Editing a minibinder against DNA polymerase-3 subunit alpha

The starting design is a 94-residue minibinder that sets two helices and its N-terminal loop against DNA polymerase-3 subunit alpha from Arachidicoccus rhizosphaerae, possibly a single domain of that protein. All structures and binding effects here are computed rather than measured, so they may be mistaken.

Target: MTCLGYLVCIKHTATKKDQRRLHFGNFLDPEGAWLDTVHFPDSAANFPFRGRGFYAFTGIVMEDFGVLTVSVTFMEKVGIKTG

Starting binder: RRYLSAEELRAADEFMDFVLRLAERYRGRPDARELFRALIRAFMGFIAAFYLYGRPDAGDVRAMERALERLRERDPEAYEQARRKYERFLRLVQ

Here is the predicted structure of the unmutated complex.
């Protein structure tokens, strides 16, 4: 299932001493609500952020302390034509 | 599914950036919060319609017009700026 969102902010941090970075996205979802995403290193490498804008993404919904977060397993920026 | 061009996407981004900056100016005013949620929701749905179905339907258009009218009632100057950006986007996608 594809979820559409508007990316407002990206954050990242090192998760291990090997300097692999987790990326976190702050999206607005189609209902206008905030949606947090987490991009593990492999996902972020395969589906890179391309700046602010509209994205379609797929992932696994996780709940942590009553807050929903999506672990992204596929992402593309809306409207980019790939050759 | 329909692709938006880089120019169309830039116009859409300009609208969203304006709306998000405007919403920040109104932070802490609860009735304004609902207005901007409705406006963001309407435009997100409008863009989703292009992505999923190739173009918005009449309901999507009416949702945008209703949300913009609510903005006009609250902030006519912001409405004029938002309206211009929205209409620029519409001209590009036609």
């Amino acid at each position: 299932m594809t979820c559409l969102g508007y990316l407002v902010c990206i954050k990242h941090t090192a998760t291990k001493k090997d300097q692999r970075r987790l990326h976190f996205g702050n999206f607005l979802d189609p209902e206008g609500a905030w949606l947090d995403t987490v991009h593990f290193p492999d996902s972020a490498a395969n589906f890179p952020f391309r700046g602010r804008g509209f994205y379609a993404f797929t992932g696994i919904v996780m709940e942590d302390f009553g807050v929903l977060t999506v672990s992204v397993t596929f992402m593309e920026k809306v409207g980019i034509k790939t050759g | 599914r329909r692709y938006l061009s880089a120019e169309e996407l830039r116009a859409a981004d300009e609208f969203m950036d304006f709306v998000l900056r405007l919403a920040e100016r109104y932070r802490g005013r609860p009735d304004a919060r609902e207005l901007f949620r409705a406006l963001i929701r309407a435009f997100m749905g409008f863009i989703a319609a292009f992505y999923l179905y190739g173009r918005p339907d009449a309901g999507d258009v009416r949702a945008m017009e209703r949300a913009l009218e609510r903005l006009r009632e609250r902030d006519p100057e912001a409405y004029e700026q938002a309206r211009r950006k929205y209409e620029r986007f519409l001209r590009l996608v036609q």

The binder's first helix lays Met16 and Leu20 against target Tyr6, while its Asp17 pairs with target Arg52. From the second helix, Met44, Phe43 and Ile47 gather around target Phe54, with Arg41 and Tyr51 reaching target Glu31 and Glu76, respectively. Binder Tyr3 and Leu9 lie along the target loop from Val78 to Lys81. Each round edits the best design so far, called the reference.

Round 1. Q: Is binding to the target preserved in the L9Q/R41W variant? A: No, it is predicted to fall. Binder Leu9 rests against target Val78 and Gly79, and binder Arg41 forms a salt bridge and a backbone hydrogen bond with target Glu31. The variant cannot be placed reliably. Glutamine makes a greasy contact polar and tryptophan removes a charge, so either could be responsible.

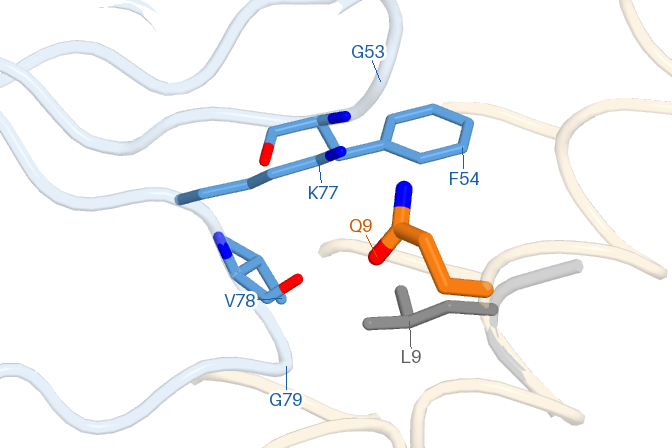
L9Q near target Phe54, Val78 and Gly79, with the old side chain gray, the new one orange and target residues blue. Throughout, dashed lines are the polar contacts of just the one model drawn; the description keeps to bonds found in a majority of the models.

Round 2. Q: Is the M44F variant a stronger binder than the reference? A: Yes, it is predicted to be much stronger. In the second helix, Met44 covers target Leu4, Gly5, Tyr6, Pro30 and Phe54. Phenylalanine keeps these and adds Asp29, its flat ring probably filling this largely nonpolar patch better. Elsewhere, binder Leu4 gains a backbone hydrogen bond with target Gly79 and binder Tyr3 reaches target Ile80, though binder Arg41 loses some packing against target Glu31. M44F is carried forward.

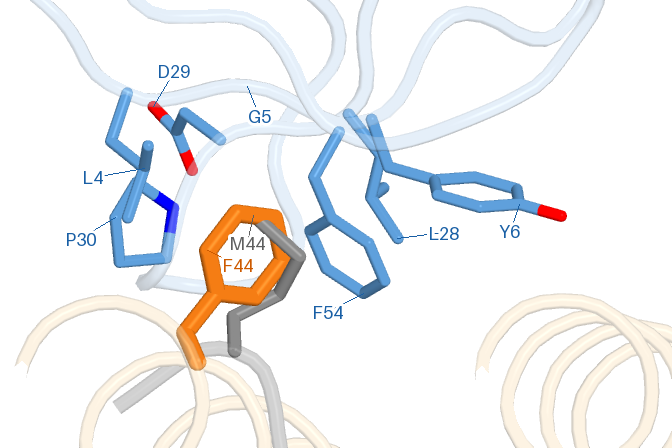
M44F among target Leu4, Gly5, Tyr6, Asp29, Pro30 and Phe54.

Round 3. Q: Is binding worse or better with R2Y/M16Y? A: Far worse, by prediction. Binder Arg2 only grazes target Gly79, whereas Met16 in the first helix nestles against target Tyr6 and Phe54. No dependable complex emerges with the tyrosines. A rigid ring may not fit where flexible methionine does, but the loop edit could also contribute.

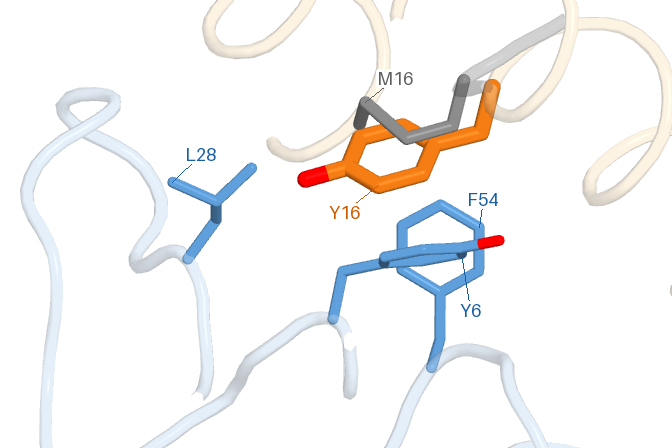
M16Y beside target Tyr6, Leu28 and Phe54.

Round 4. Q: Is complex formation favoured or disfavoured by L9Y? A: Strongly disfavoured in the model. In the reference, binder Leu9 leans on target Ile80. With tyrosine there, the binder's placement becomes uncertain, suggesting that a long ring with a polar tip suits this spot less well than leucine.

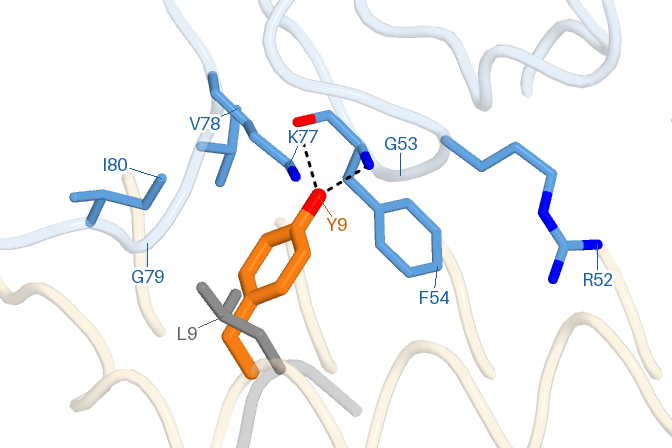
L9Y near target Phe54, Val78, Gly79 and Ile80.

Round 5. Q: Does binding survive in the L4K/F44G variant? A: Predicted binding drops sharply. Binder Leu4 lies against target Gly79, and binder Phe44 covers the patch around target Tyr6 and Phe54. The variant has no trustworthy bound position. Glycine removes the whole ring and tends to loosen helices, a plausible cause, although the new lysine's effect cannot be separated from it.

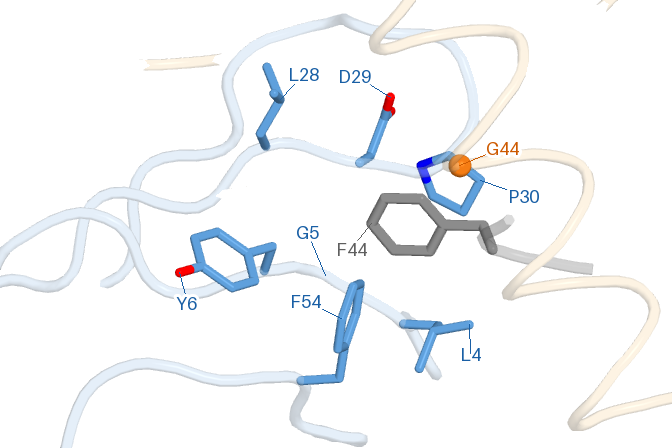
F44G opposite target Leu4, Tyr6, Pro30 and Phe54.

Round 6. Q: Does R1E make a stronger binder than the reference? A: No, it is expected to be weaker. At the binder's N-terminus, Arg1 forms a salt bridge with target Glu76; glutamate pairs with target Lys81 instead. Binder Leu4 also loses its packing against target Gly79, and binder Asp17 its hydrogen bond to target Tyr6. The new charge pair apparently does not repay these losses.

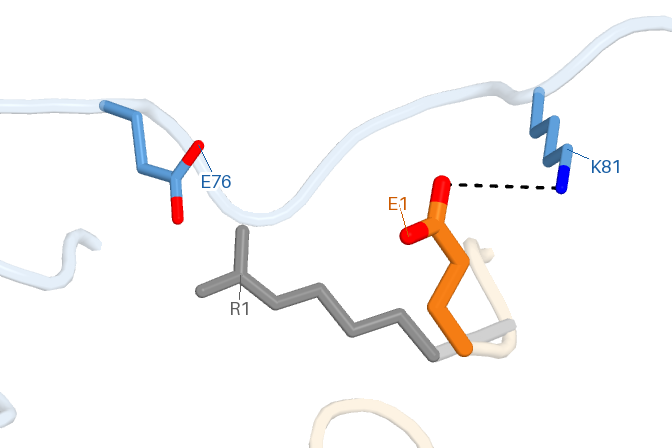
R1E with target Glu76 and Lys81.

Round 7. Q: Is binding worse or better with L4S/Y51I? A: Much worse, as computed. Binder Tyr51, in the second helix, lies over target Ala56 and Val78 and hydrogen-bonds to target Glu76. Isoleucine cannot make that bond, and serine offers target Gly79 less nonpolar surface than binder Leu4 does. The complex cannot be modelled with confidence, and either loss might explain it.

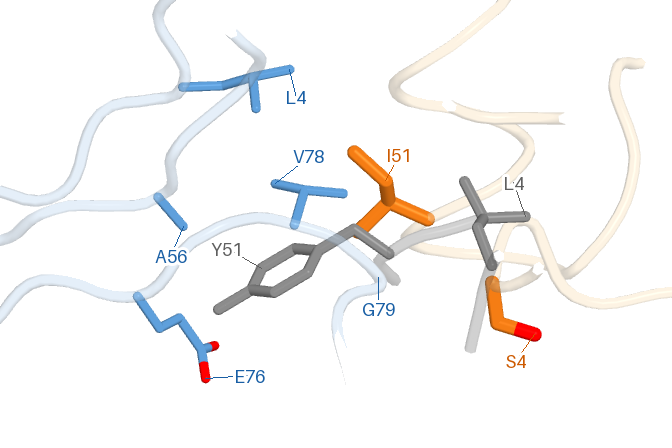
L4S/Y51I near target Ala56, Glu76, Val78 and Gly79.

Round 8. Q: Is complex formation favoured or disfavoured by L20I/A23Q? A: It is predicted to be favoured. In the first helix, Ile20 touches target Tyr6 and Leu28, just as leucine does. Gln23 brushes target Gly32, where alanine has no lasting contact. A subtly better fit is possible, but these small differences do not clearly explain the gain or assign it to either edit. Both join the reference.

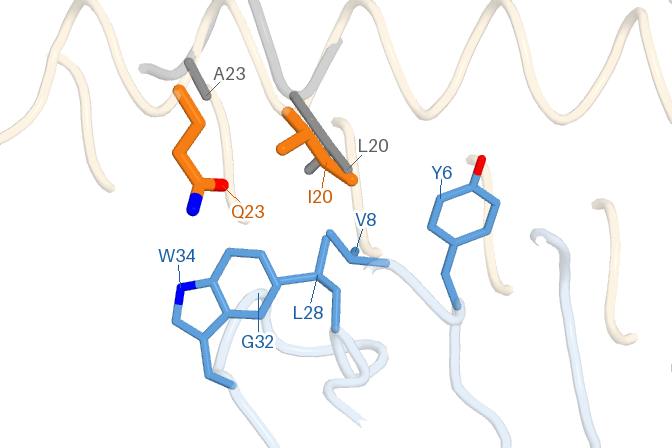
L20I/A23Q near target Tyr6, Leu28 and Gly32.

Round 9. Q: Is binding preserved in the F44Y variant? A: No, the prediction is a large reduction. Tyrosine keeps the contacts of binder Phe44 and adds hydrogen bonds to the backbone of target Tyr6 and Leu28. Binder Asp13 also gains a hydrogen bond to target Tyr6. The contacts alone therefore do not explain the loss. Perhaps burying the hydroxyl costs more, in crowding or lost water, than its bonds return.

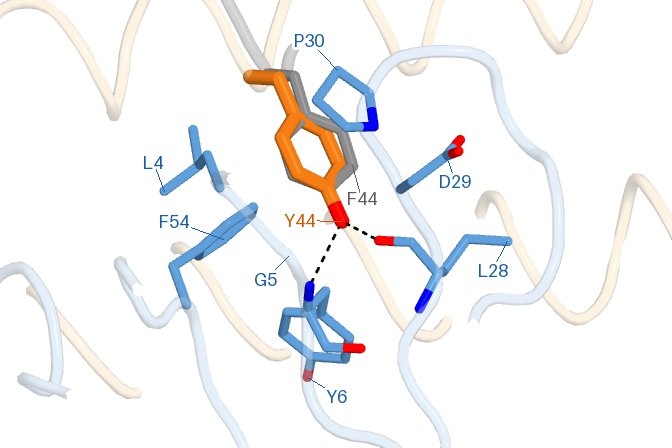
F44Y among target Tyr6, Leu28, Pro30 and Phe54.

Round 10. Q: Is the F44M/Y51R variant a stronger binder than the reference? A: No, it is modelled as weaker. Restoring methionine gives up target Asp29, and binder Leu4 loses its hold on target Gly79, reversing gains from round 2. Binder Arg51 forms a salt bridge with target Glu76 and keeps Val78, but leaves Ala56. New packing elsewhere, including binder Ala12 against target Phe54, does not compensate. Losing Phe44 probably matters, while the arginine's own effect remains unknown.

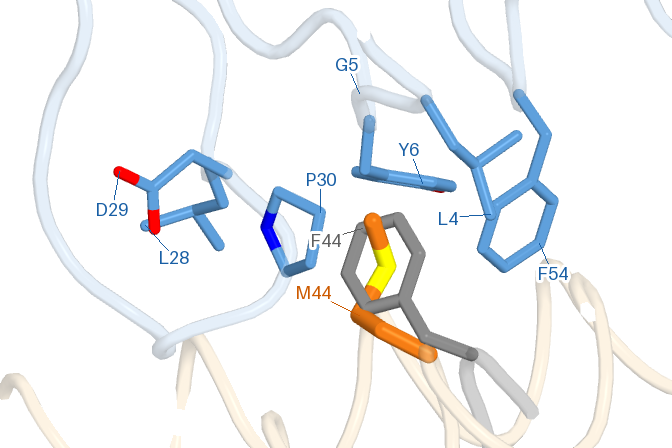
F44M facing target Tyr6, Asp29, Pro30 and Phe54.

Round 11. Q: Is binding worse or better with A48T? A: Predicted binding is far worse. Binder Ala48, a helical turn beyond Phe44, only just reaches target Leu4, while threonine presses against it. The added contact may really be crowding, and threonine's branched, polar side chain also suits a helix less well than alanine.

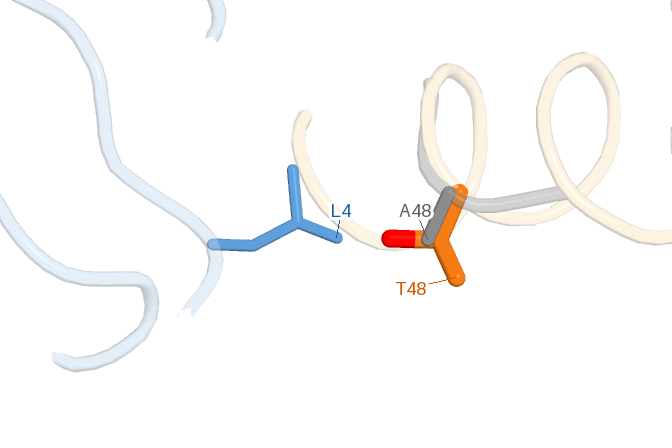
A48T next to target Leu4.

Round 12. Q: Is complex formation favoured or disfavoured by L4R/D13K? A: Heavily disfavoured, according to the prediction. In the reference, binder Leu4 holds target Gly79, and Asp13 in the first helix has a backbone hydrogen bond with target Tyr6. The variant yields no reliable arrangement. Both edits add positive charge near a surface bearing target Arg52 and Lys81, so repulsion is possible, but neither edit is tested alone.

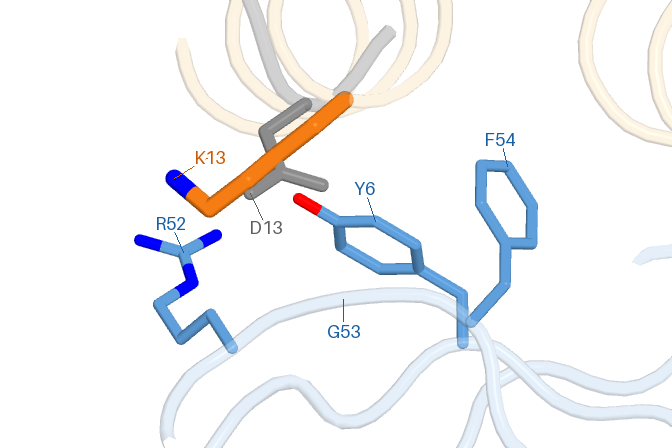
D13K near target Tyr6, Arg52 and Phe54.

Round 13. Q: Is binding preserved in the R2K variant? A: Yes, predicted binding is essentially unchanged. Lysine keeps the charge of binder Arg2 and skims target Gly79 in the same way, as might be expected of a conservative swap at the rim. Binder Asp13 gains a hydrogen bond to target Tyr6 and binder Arg37 meets target Glu31, without evident benefit. The reference keeps Arg2.

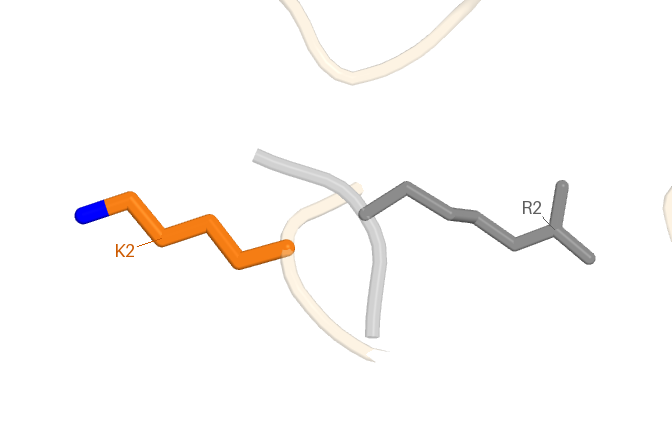
R2K, with no target residue close enough to be drawn.

Round 14. Q: Is the F46L variant a stronger binder than the reference? A: Yes, it is computed to be stronger. Neither side chain at this second-helix position makes sustained contact with the target. Elsewhere, binder Asp13 gains a hydrogen bond to target Tyr6 as binder Asp17 loses one, and binder Arg37 meets target Glu31. The same gains bring no benefit in round 13, so the contacts leave this result unexplained; packing within the binder may be involved. F46L is kept.

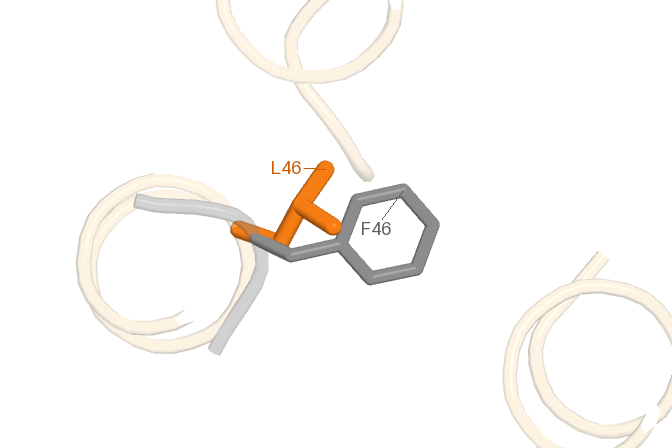
F46L, with no target residue near enough to show.

Round 15. Q: Is binding worse or better with Y3W? A: Worse, in the prediction. Tryptophan lies along target Gly79, Ile80 and Lys81, just as binder Tyr3 does. The larger ring finds no new partner, and the contacts offer no clear reason for the decline.

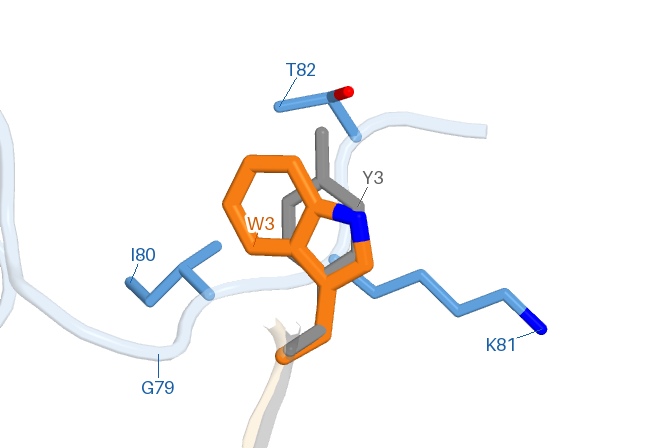
Y3W along target Gly79, Ile80 and Lys81.

Round 16. Q: Is complex formation favoured or disfavoured by L9V/A12V? A: It is expected to be disfavoured. Binder Leu9 now lightly touches target Val78 and Ile80, and the shorter valine retains only Ile80. Binder Val12 sits more firmly against target Phe54 than alanine does. The first helix gains contacts with target Arg52, Trp34 and Gly32, but binder Phe44 loses target Tyr6. The valines may shift the helices at the expense of that central contact, though their separate effects are unknown.

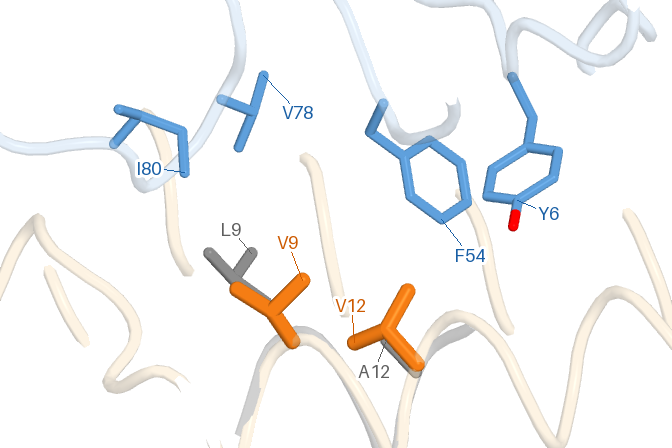
L9V/A12V near target Tyr6, Phe54, Val78 and Ile80.

The best design overall is the round 14 variant, L20I/A23Q/M44F/F46L. Its interface is modelled with confidence, and its predicted binding is far better than that of the start.

Final binder: RRYLSAEELRAADEFMDFVIRLQERYRGRPDARELFRALIRAFFGLIAAFYLYGRPDAGDVRAMERALERLRERDPEAYEQARRKYERFLRLVQ

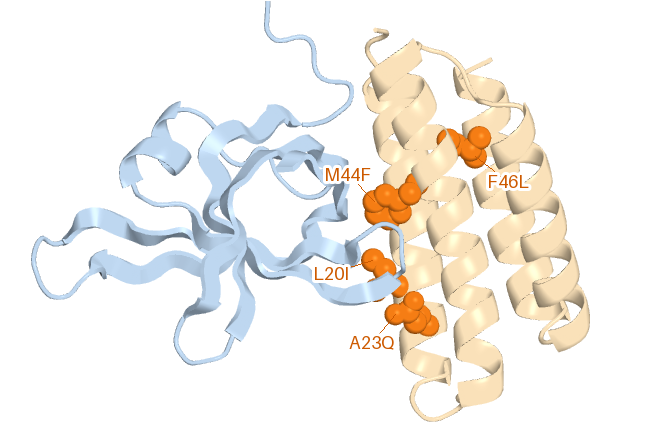
The final complex, with the target pale blue, the binder pale orange and side chains that differ from the start as orange spheres.

What does this target want from a binder? Above all, the predictions favour phenylalanine at binder position 44, covering the patch formed by target Leu4, Gly5, Tyr6, Pro30 and Phe54. Methionine does less well there, and tyrosine much less well. Nonpolar binder residues Met16, Ile20, Ile40, Phe43 and Ile47 surround this centre, with a small alanine preferred at 48. Ile20 and Gln23 are supported as a pair, and Leu46 appears to help indirectly.

At the edges, the favoured design runs Tyr3 and Leu4 along the target loop around Gly79, with Leu9 nearby. Its Arg1 and Tyr51 engage target Glu76, its Arg41 pairs with target Glu31, and its Asp13 and Asp17 meet target Tyr6 and Arg52, respectively. Evidence for keeping binder Leu4, Asp13, Met16, Arg41 and Tyr51 is less direct, since they change only in paired edits. The predictions argue against reversing the charge at position 1, enlarging the side chains at 3, 9 or 48, and assuming that an extra contact or hydrogen bond makes a better binder.